# Editing a nanobody against a YkgJ family protein

The target was a YkgJ family cysteine cluster protein from the Parcubacteria group, possibly a single domain of it. Its binding site combined a largely hydrophobic N-terminal segment, a short strand, and neighbouring helices and loops.

Target sequence: MLFELRTCGTCGACCKTHFVHELDKPGGQWCKYRLPGRGCQIYGHHPRACKTFRCQWLLGRGEVEERPDRTHLVLDFIGGEKLGEPLFLIWEVKRGMLRSPLAREAEVDVFDQGIVVCRMPLAKQPTLIVPPGRQPEKIIEAFKSVGINVNVCYRTA

Starting nanobody: QVQLVESGGGLVQAGDSLRLSCAASGRTKSNRTFGWFRQALGKEREFVAVINMNLDSTYYTDSVKGRFTISRDNAKNTVYLQMNSLKPEDTAVYYCARPFFLEDGDGEVKLLASYWGQGTQVTVSS

Backbone model:
């Protein structure tokens, strides 16, 4: 680990947004073991995926006040080996937050660096925002493998 | 759009100092991580130093620790790498980047850099 990272405290936002295969938990729905204001009911016994996950806020993106439970966004970065290229995900915790200034700024920042962005709405099909020169087939197949179809938007800017 | 322009490289003697600069345009609020990487002839690009303004933290590869200092001047939107006690082994093209931190499913925190400046050559003769 390169830095001393932030700690989650009482944030539980990813307990809504993220898939947890070991618990058969779909994305976008609160985990059955999450207690509002208290965190995970099975903490210490929770799945490896939850134990290893670190959101971008935890890794030092954004101001301290931009913790996902306050912004209603979970920002996530998946490295290249599994997908053949890096993927940035913007998960909304509340409907409409993908239109917020924070979500739009993050999307532009990452897109301008030539990285595929995925908008992850609560109740709609996700959208891949694909910058020039990227071939997102492995990403599409990864979503398909967990039962999710994605919209694909190829953009020049 | 972010553009990164490195400057300050040159030919120096072992033991000398240089200061590299990276002018960043297209400022963003959310990614305040800046890094220096280098690539010696015939080698892969390697990490040198990173600064994260949100964590108020710096980190260095072992071979430069104590000799190099990364810093940022917010007023000028410029990132610096102060290189002291230079050695022939520091000879490389130095690149400025805006890397991301990520965790890739194995619990290890890594740096990802996919956008680079043009690079500036540093040559240290013995």
């Amino acid at each position: 680990m390169l830095f001393e990272l932030r700690t989650c405290g009482t944030c539980g936002a990813c307990c809504k947004t993220h898939f947890v295969h070991e618990l058969d938990k779909p994305g976008g729905q609160w985990c059955k073991y999450r207690l509002p204001g208290r965190g995970c009911q099975i903490y210490g016994h929770h799945p490896r995926a939850c134990k290893t996950f670190r959101c971008q806020w935890l890794l030092g993106r954004g101001e301290v006040e931009e913790r996902p439970d306050r912004t209603h966004l979970v920002l996530d970065f998946i490295g290249g080996e599994k997908l053949g290229e890096p993927l940035f995900l913007i998960w909304e915790v509340k409907r409409g937050m993908l239109r917020s200034p924070l979500a739009r700024e993050a999307e532009v920042d990452v897109f301008d660096q030539g990285i595929v962005v995925c908008r992850m709405p609560l109740a709609k099909q996700p959208t891949l925002i694909v910058p020039p020169g990227r071939q997102p087939e492995k990403i599409i197949e990864a979503f398909k493998s967990v039962g999710i179809n994605v919209n694909v938007c190829y953009r020049t800017a | 759009q972010v553009q990164l322009v490195e400057s300050g490289g040159g030919l120096v003697q072992a033991g000398d100092s240089l200061r590299l600069s990276c002018a960043a345009s297209g400022r963003t609020k959310s990614n305040r991580t800046f890094g220096w990487f280098r690539q010696a002839l015939g080698k892969e690009r390697e990490f040198v130093a990173v600064i994260n303004m949100n964590l108020d933290s710096t980190y260095y590869t072992d071979s430069v620790k104590g000799r190099f200092t990364i810093s940022r001047d917010n007023a000028k939107n410029t990132v610096y790498l102060q290189m002291n006690s230079l050695k022939p082994e520091d000879t490389a093209v130095y690149y400025c980047a805006r890397p991301f931190f990520l965790e890739d499913g194995d619990g290890e925190v890594k740096l990802l850099a996919s956008y680079w400046g043009q690079g500036t050559q540093v040559t240290v003769s013995s």

All structures and binding outcomes here were computed, not measured. Residues are numbered sequentially along each chain, without an antibody scheme. Each variant edited the reference, meaning the best nanobody so far, and was compared with it.

## 1. Arg98His + Leu112Tyr + Ser114Ala

In CDR3, Arg98 formed a salt bridge with target Asp109, Leu112 lay against target Phe77 and Pro86, and Ser114 hydrogen-bonded to the backbone of target Gln113. With these edits, the complex was predicted to form less readily.

Tyr112 added contact with target Ile115, but both polar links disappeared, which probably outweighed it.

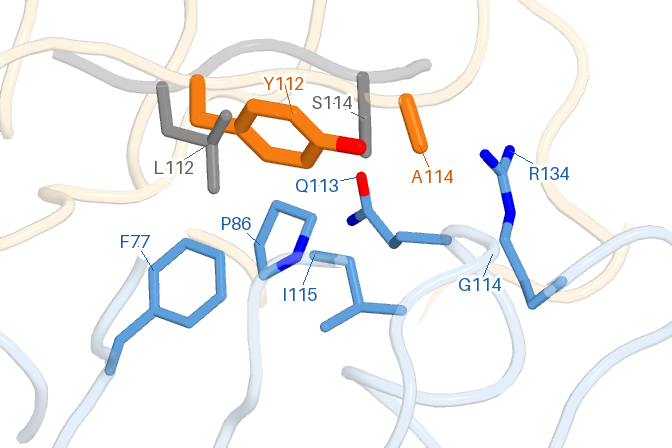
Leu112Tyr and Ser114Ala near target Phe77, Pro86 and Gln113, with old side chains gray, new ones orange and target residues blue. These views use one predicted model apiece and draw its polar contacts as dashes; the description keeps to bonds found in a majority of the models.

## 2. Asn52Tyr + Asn54Asp

In CDR2, Asn52 grazed target Phe3, Leu59 and Gly60, while Asn54 hydrogen-bonded to the backbone of target Gly62. The edited nanobody was expected to bind far less strongly.

It could not be placed reliably on the target, so no contacts explained the result.

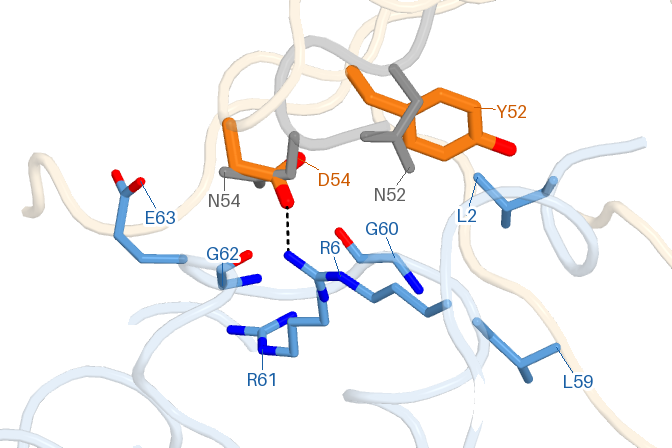
Asn52Tyr and Asn54Asp near target Leu59, Gly60 and Gly62.

## 3. Asp104His

CDR3's Asp104 hydrogen-bonded to the backbone of target Gly79. Histidine here was predicted to be detrimental to binding.

His104 made no lasting contact, suggesting that the compact carboxylate suited this backbone better than a ring.

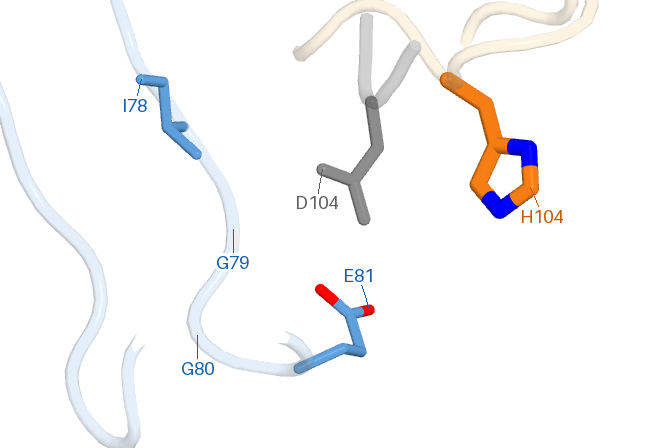
Asp104His beside target Gly79, Gly80 and Glu81.

## 4. Ser30Gly + Phe101Leu

CDR1's Ser30 hydrogen-bonded to target Arg61, and CDR3's Phe101 rested against target Leu2, Phe3 and Leu59. Predicted binding improved, and this variant became the reference.

Gly30 made a backbone hydrogen bond with target Gly62, Leu101 retained target Phe3 and Leu59, and Asn54 gained a bond to target Gly60. Glycine's flexibility or leucine's smaller size may have let the loops settle closer.

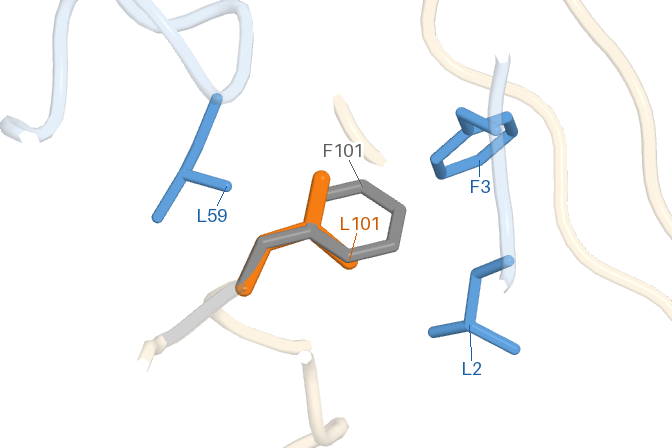
Phe101Leu among target Leu2, Phe3 and Leu59.

## 5. Ser57Lys + Gly105Asp + Leu112Asn

CDR2's Ser57 touched target Phe3, CDR3's Gly105 scarcely reached the target, and Leu112 covered target Phe77 and Pro86. Modelled binding moved in neither direction appreciably, so the reference stayed.

Lys57 paired with target Glu4, and Asp105 bonded to the backbone of target Glu81 and Lys82. Asn112 lost the hydrophobic contacts, possibly cancelling those gains.

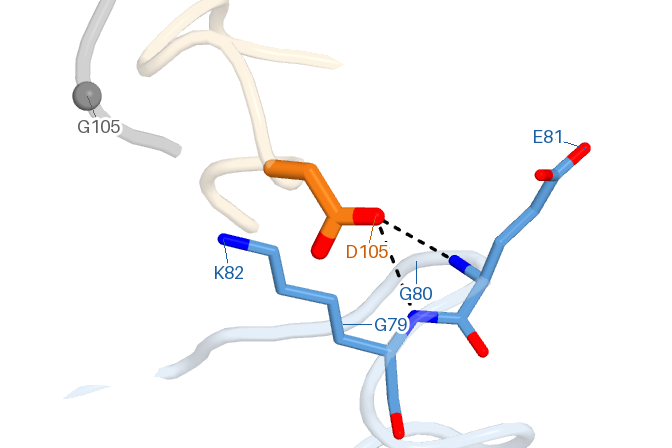
Gly105Asp near target Gly79 to Lys82, with the old binder overlaid on the new pose.

## 6. Leu102Ile + Ser114Thr

CDR3's Leu102 met target Phe77 and Gly79, and Ser114 bonded to target Gln113. Predicted affinity stayed about level, and the edits were dropped.

Ile102 kept target Phe77, while Thr114 kept the bond and touched target Ile115. Similar side chains apparently did similar jobs.

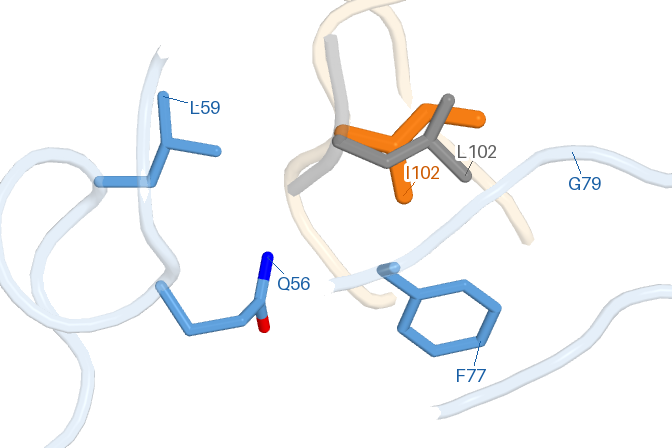
Leu102Ile near target Phe77 and Gly79.

## 7. Thr58Tyr + Arg98Leu + Leu101Phe

CDR2's Thr58 skimmed target Leu2 and Phe3, Arg98 paired with target Asp109, and Leu101 contacted target Phe3 and Leu59. The edited complex was predicted to form far less readily.

Neither new ring added contacts. The salt bridge and Ser114's hydrogen bond both vanished, plausible costs that this combination could not assign to one edit.

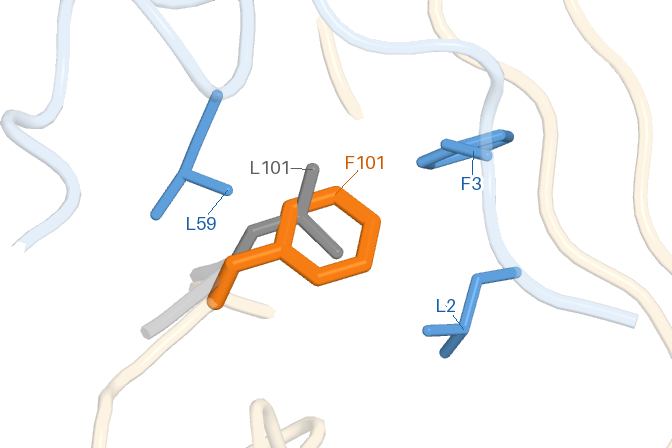
Leu101Phe beside target Leu2, Phe3 and Leu59.

## 8. Ser57Ala

Ser57 sat against target Phe3. With alanine, the nanobody was expected to bind about as strongly, leaving the reference in place.

Ala57 preserved the contact, so the hydroxyl seemed dispensable.

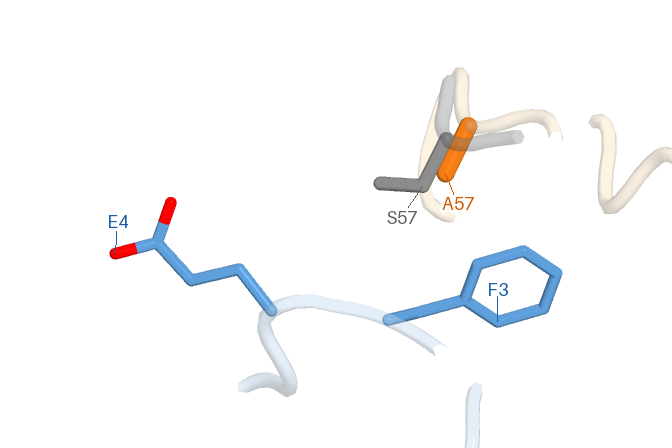
Ser57Ala beside target Phe3 and Glu4.

## 9. Arg98Gly

Arg98 supplied a positive partner for target Asp109. Glycine here was predicted to be highly detrimental to binding.

Gly98 made no stable contact, and nearby Phe100 lost target Phe77, although CDR1's Arg27 took over the salt bridge. Arginine at 98 may therefore have supported CDR3's shape as well as supplying charge.

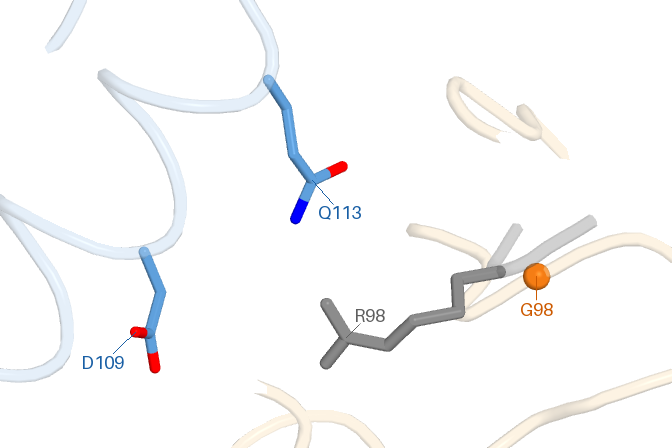
Arg98Gly near target Asp109 and Gln113.

## 10. Leu101Tyr + Asp106Lys + Ser114Lys

Within CDR3, Leu101 met target Phe3 and Leu59, Asp106 brushed target Arg48 and Thr52, and Ser114 bonded to target Gln113. Computed binding was impaired.

Tyr101 kept leucine's contacts. Lys114 paired with target Glu85 but approached target Arg134, while Lys106 lay near target Arg48. Charge repulsion or the lost hydrogen bond may have contributed.

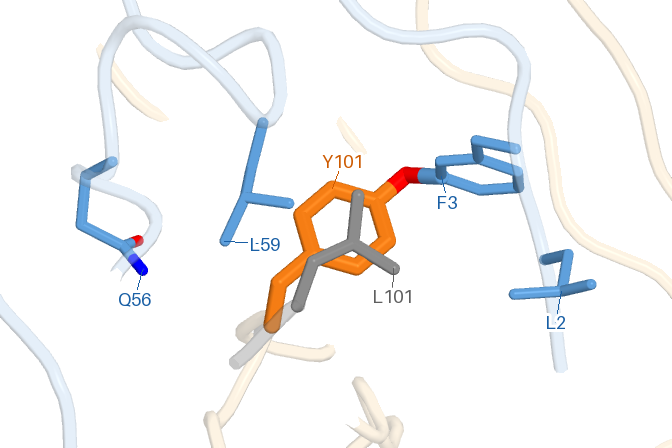
Leu101Tyr among target Phe3, Gln56 and Leu59.

## 11. Lys29Ser + Ser57Asn + Tyr59Leu

CDR1's Lys29 touched target Glu105, while CDR2's Ser57 and Tyr59 touched target Phe3 and Leu2, respectively. Predicted binding showed no clear shift, and the reference remained.

Ser29 bonded to target Asp109, Asn57 bonded to the backbone of target Glu4, and Leu59 met target Met1 and Phe3. The new hydrogen bonds perhaps only replaced bonds to water.

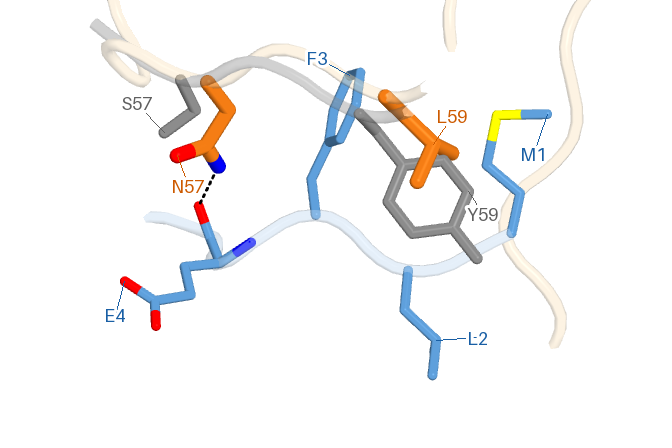
Tyr59Leu and Ser57Asn along target Met1 to Glu4.

## 12. Asn52Thr + Tyr59Trp + Leu101Phe

In the reference, Asn52 touched target Phe3 and bonded to the backbone of target Gly60. Tyr59 met target Leu2, and Leu101 met target Phe3 and Leu59. With these edits, affinity was predicted to decrease sharply.

The larger rings reached more of the target's N-terminus, but Thr52 disengaged, and Gly30 and Asn54 lost bonds to target Gly62 and Gly60. Extra hydrophobic contact apparently could not replace that network.

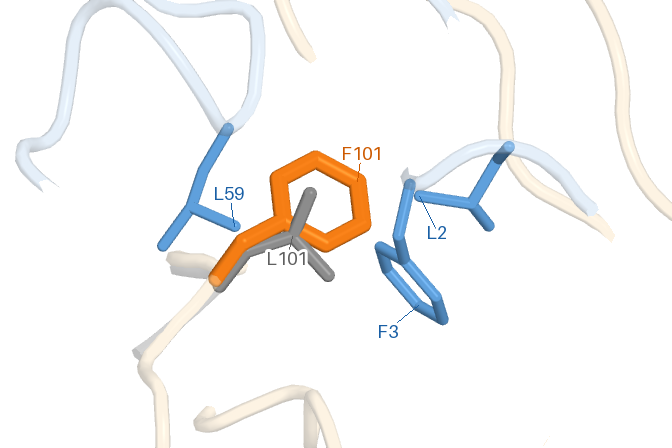
Leu101Phe near target Leu2, Phe3 and Leu59.

## 13. Thr58Ile + Tyr59Arg

Thr58 lay at the interface's edge, and Tyr59 leaned on target Leu2. The complex was predicted to form about as readily, so neither edit was kept.

Ile58 found no regular partner. Arg59 ran along target Met1 to Phe3 and bonded to the backbone, its long chain perhaps substituting for the ring.

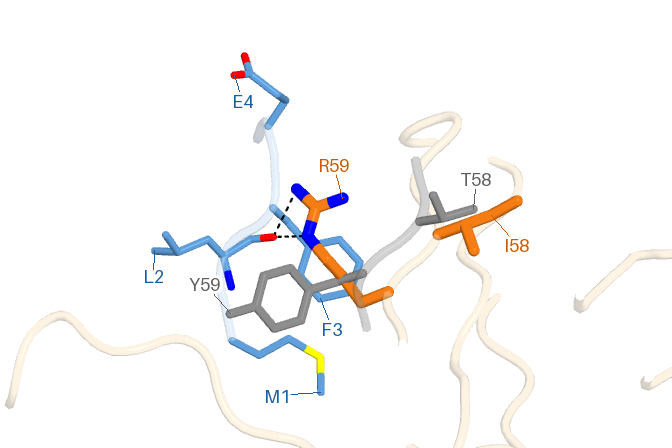
Tyr59Arg and Thr58Ile near target Met1 to Glu4.

## 14. Glu103Arg + Gly105Asp + Ser114Thr

CDR3's Glu103 rested on target Thr52 and Arg54, Gly105 made only glancing contacts, and Ser114 bonded to target Gln113. This variant was expected to bind more strongly and became the reference.

Arg103 formed a salt bridge with target Asp76 and hydrogen bonds with the backbones of target Arg54, Phe77 and Gly79. Asp105 again engaged target Glu81 and Lys82, and Thr114 bonded to target Gln113. Better charge matching plausibly helped, despite the loss of Arg98's salt bridge, but none of the edits was tested alone.

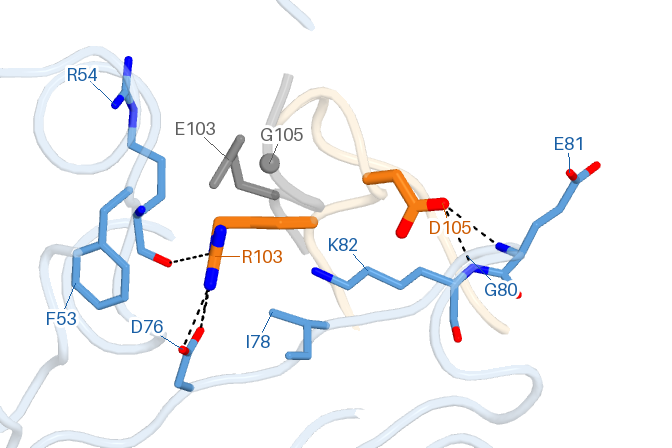
Glu103Arg and Gly105Asp near target Arg54, Asp76, Glu81 and Lys82.

## 15. Thr33Val

CDR1's Thr33 had no persistent target contact. Valine was predicted to be beneficial for binding, and the edit was kept.

Val33 also stayed clear of the target, so direct contacts did not explain the gain. Elsewhere, Arg98 regained its salt bridge, Asn52 bonded to the backbone of target Leu59, and Arg27 touched target Val108. Replacing a hydroxyl with a methyl may have adjusted packing beneath the loops.

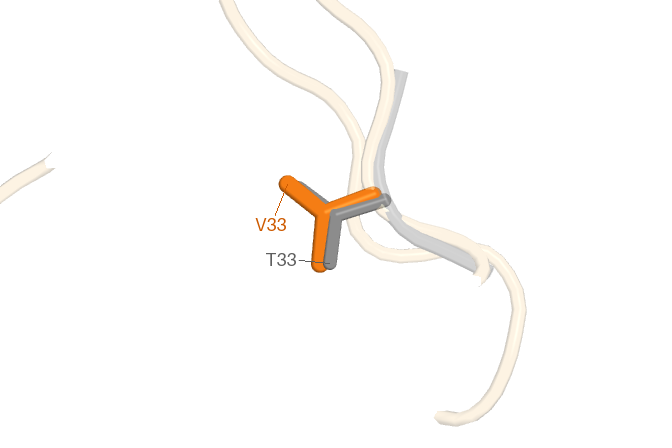
Thr33Val, with no target residue close enough to draw.

## The final design

The best design carried Ser30Gly + Thr33Val + Phe101Leu + Glu103Arg + Gly105Asp + Ser114Thr. Its predicted binding was far better than the starting nanobody's, with a confidently modelled interface.

Final sequence: QVQLVESGGGLVQAGDSLRLSCAASGRTKGNRVFGWFRQALGKEREFVAVINMNLDSTYYTDSVKGRFTISRDNAKNTVYLQMNSLKPEDTAVYYCARPFLLRDDDGEVKLLATYWGQGTQVTVSS

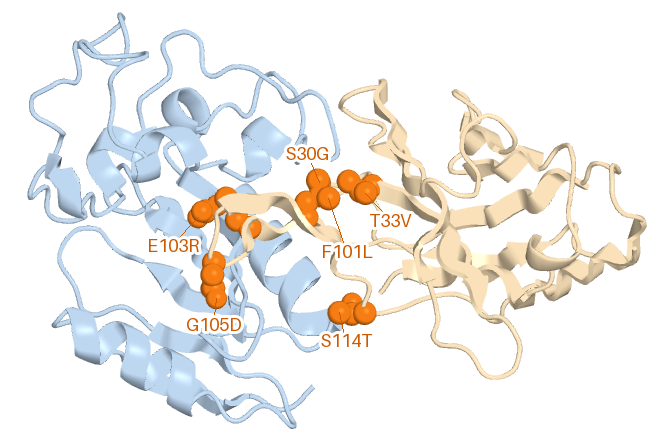
The final complex, with the target pale blue, the binder pale orange and changed side chains as orange spheres.

## What this target wants

The predictions favored a hydrophobic centre: binder Phe100, Leu102 and Leu112 against target Phe77, and binder Leu55 and Leu101 against target Phe3. Around it, they favored Gly30, Asn52 and Asn54 bonding to the target backbone from Leu59 to Gly62, and arginines at 98 and 103 facing target Asp109 and Asp76. Aspartates at 104 and 105, a small hydroxyl side chain at 114 and a supporting valine at 33 completed the preferred pattern, while binder positions 57 and 59 tolerated several chemistries.

The predictions argued most directly against removing Arg98 or placing histidine at 104. Replacing Asn52, putting an aromatic ring at 101 and adding lysines near target arginines also looked unfavorable, though only in combination with other edits.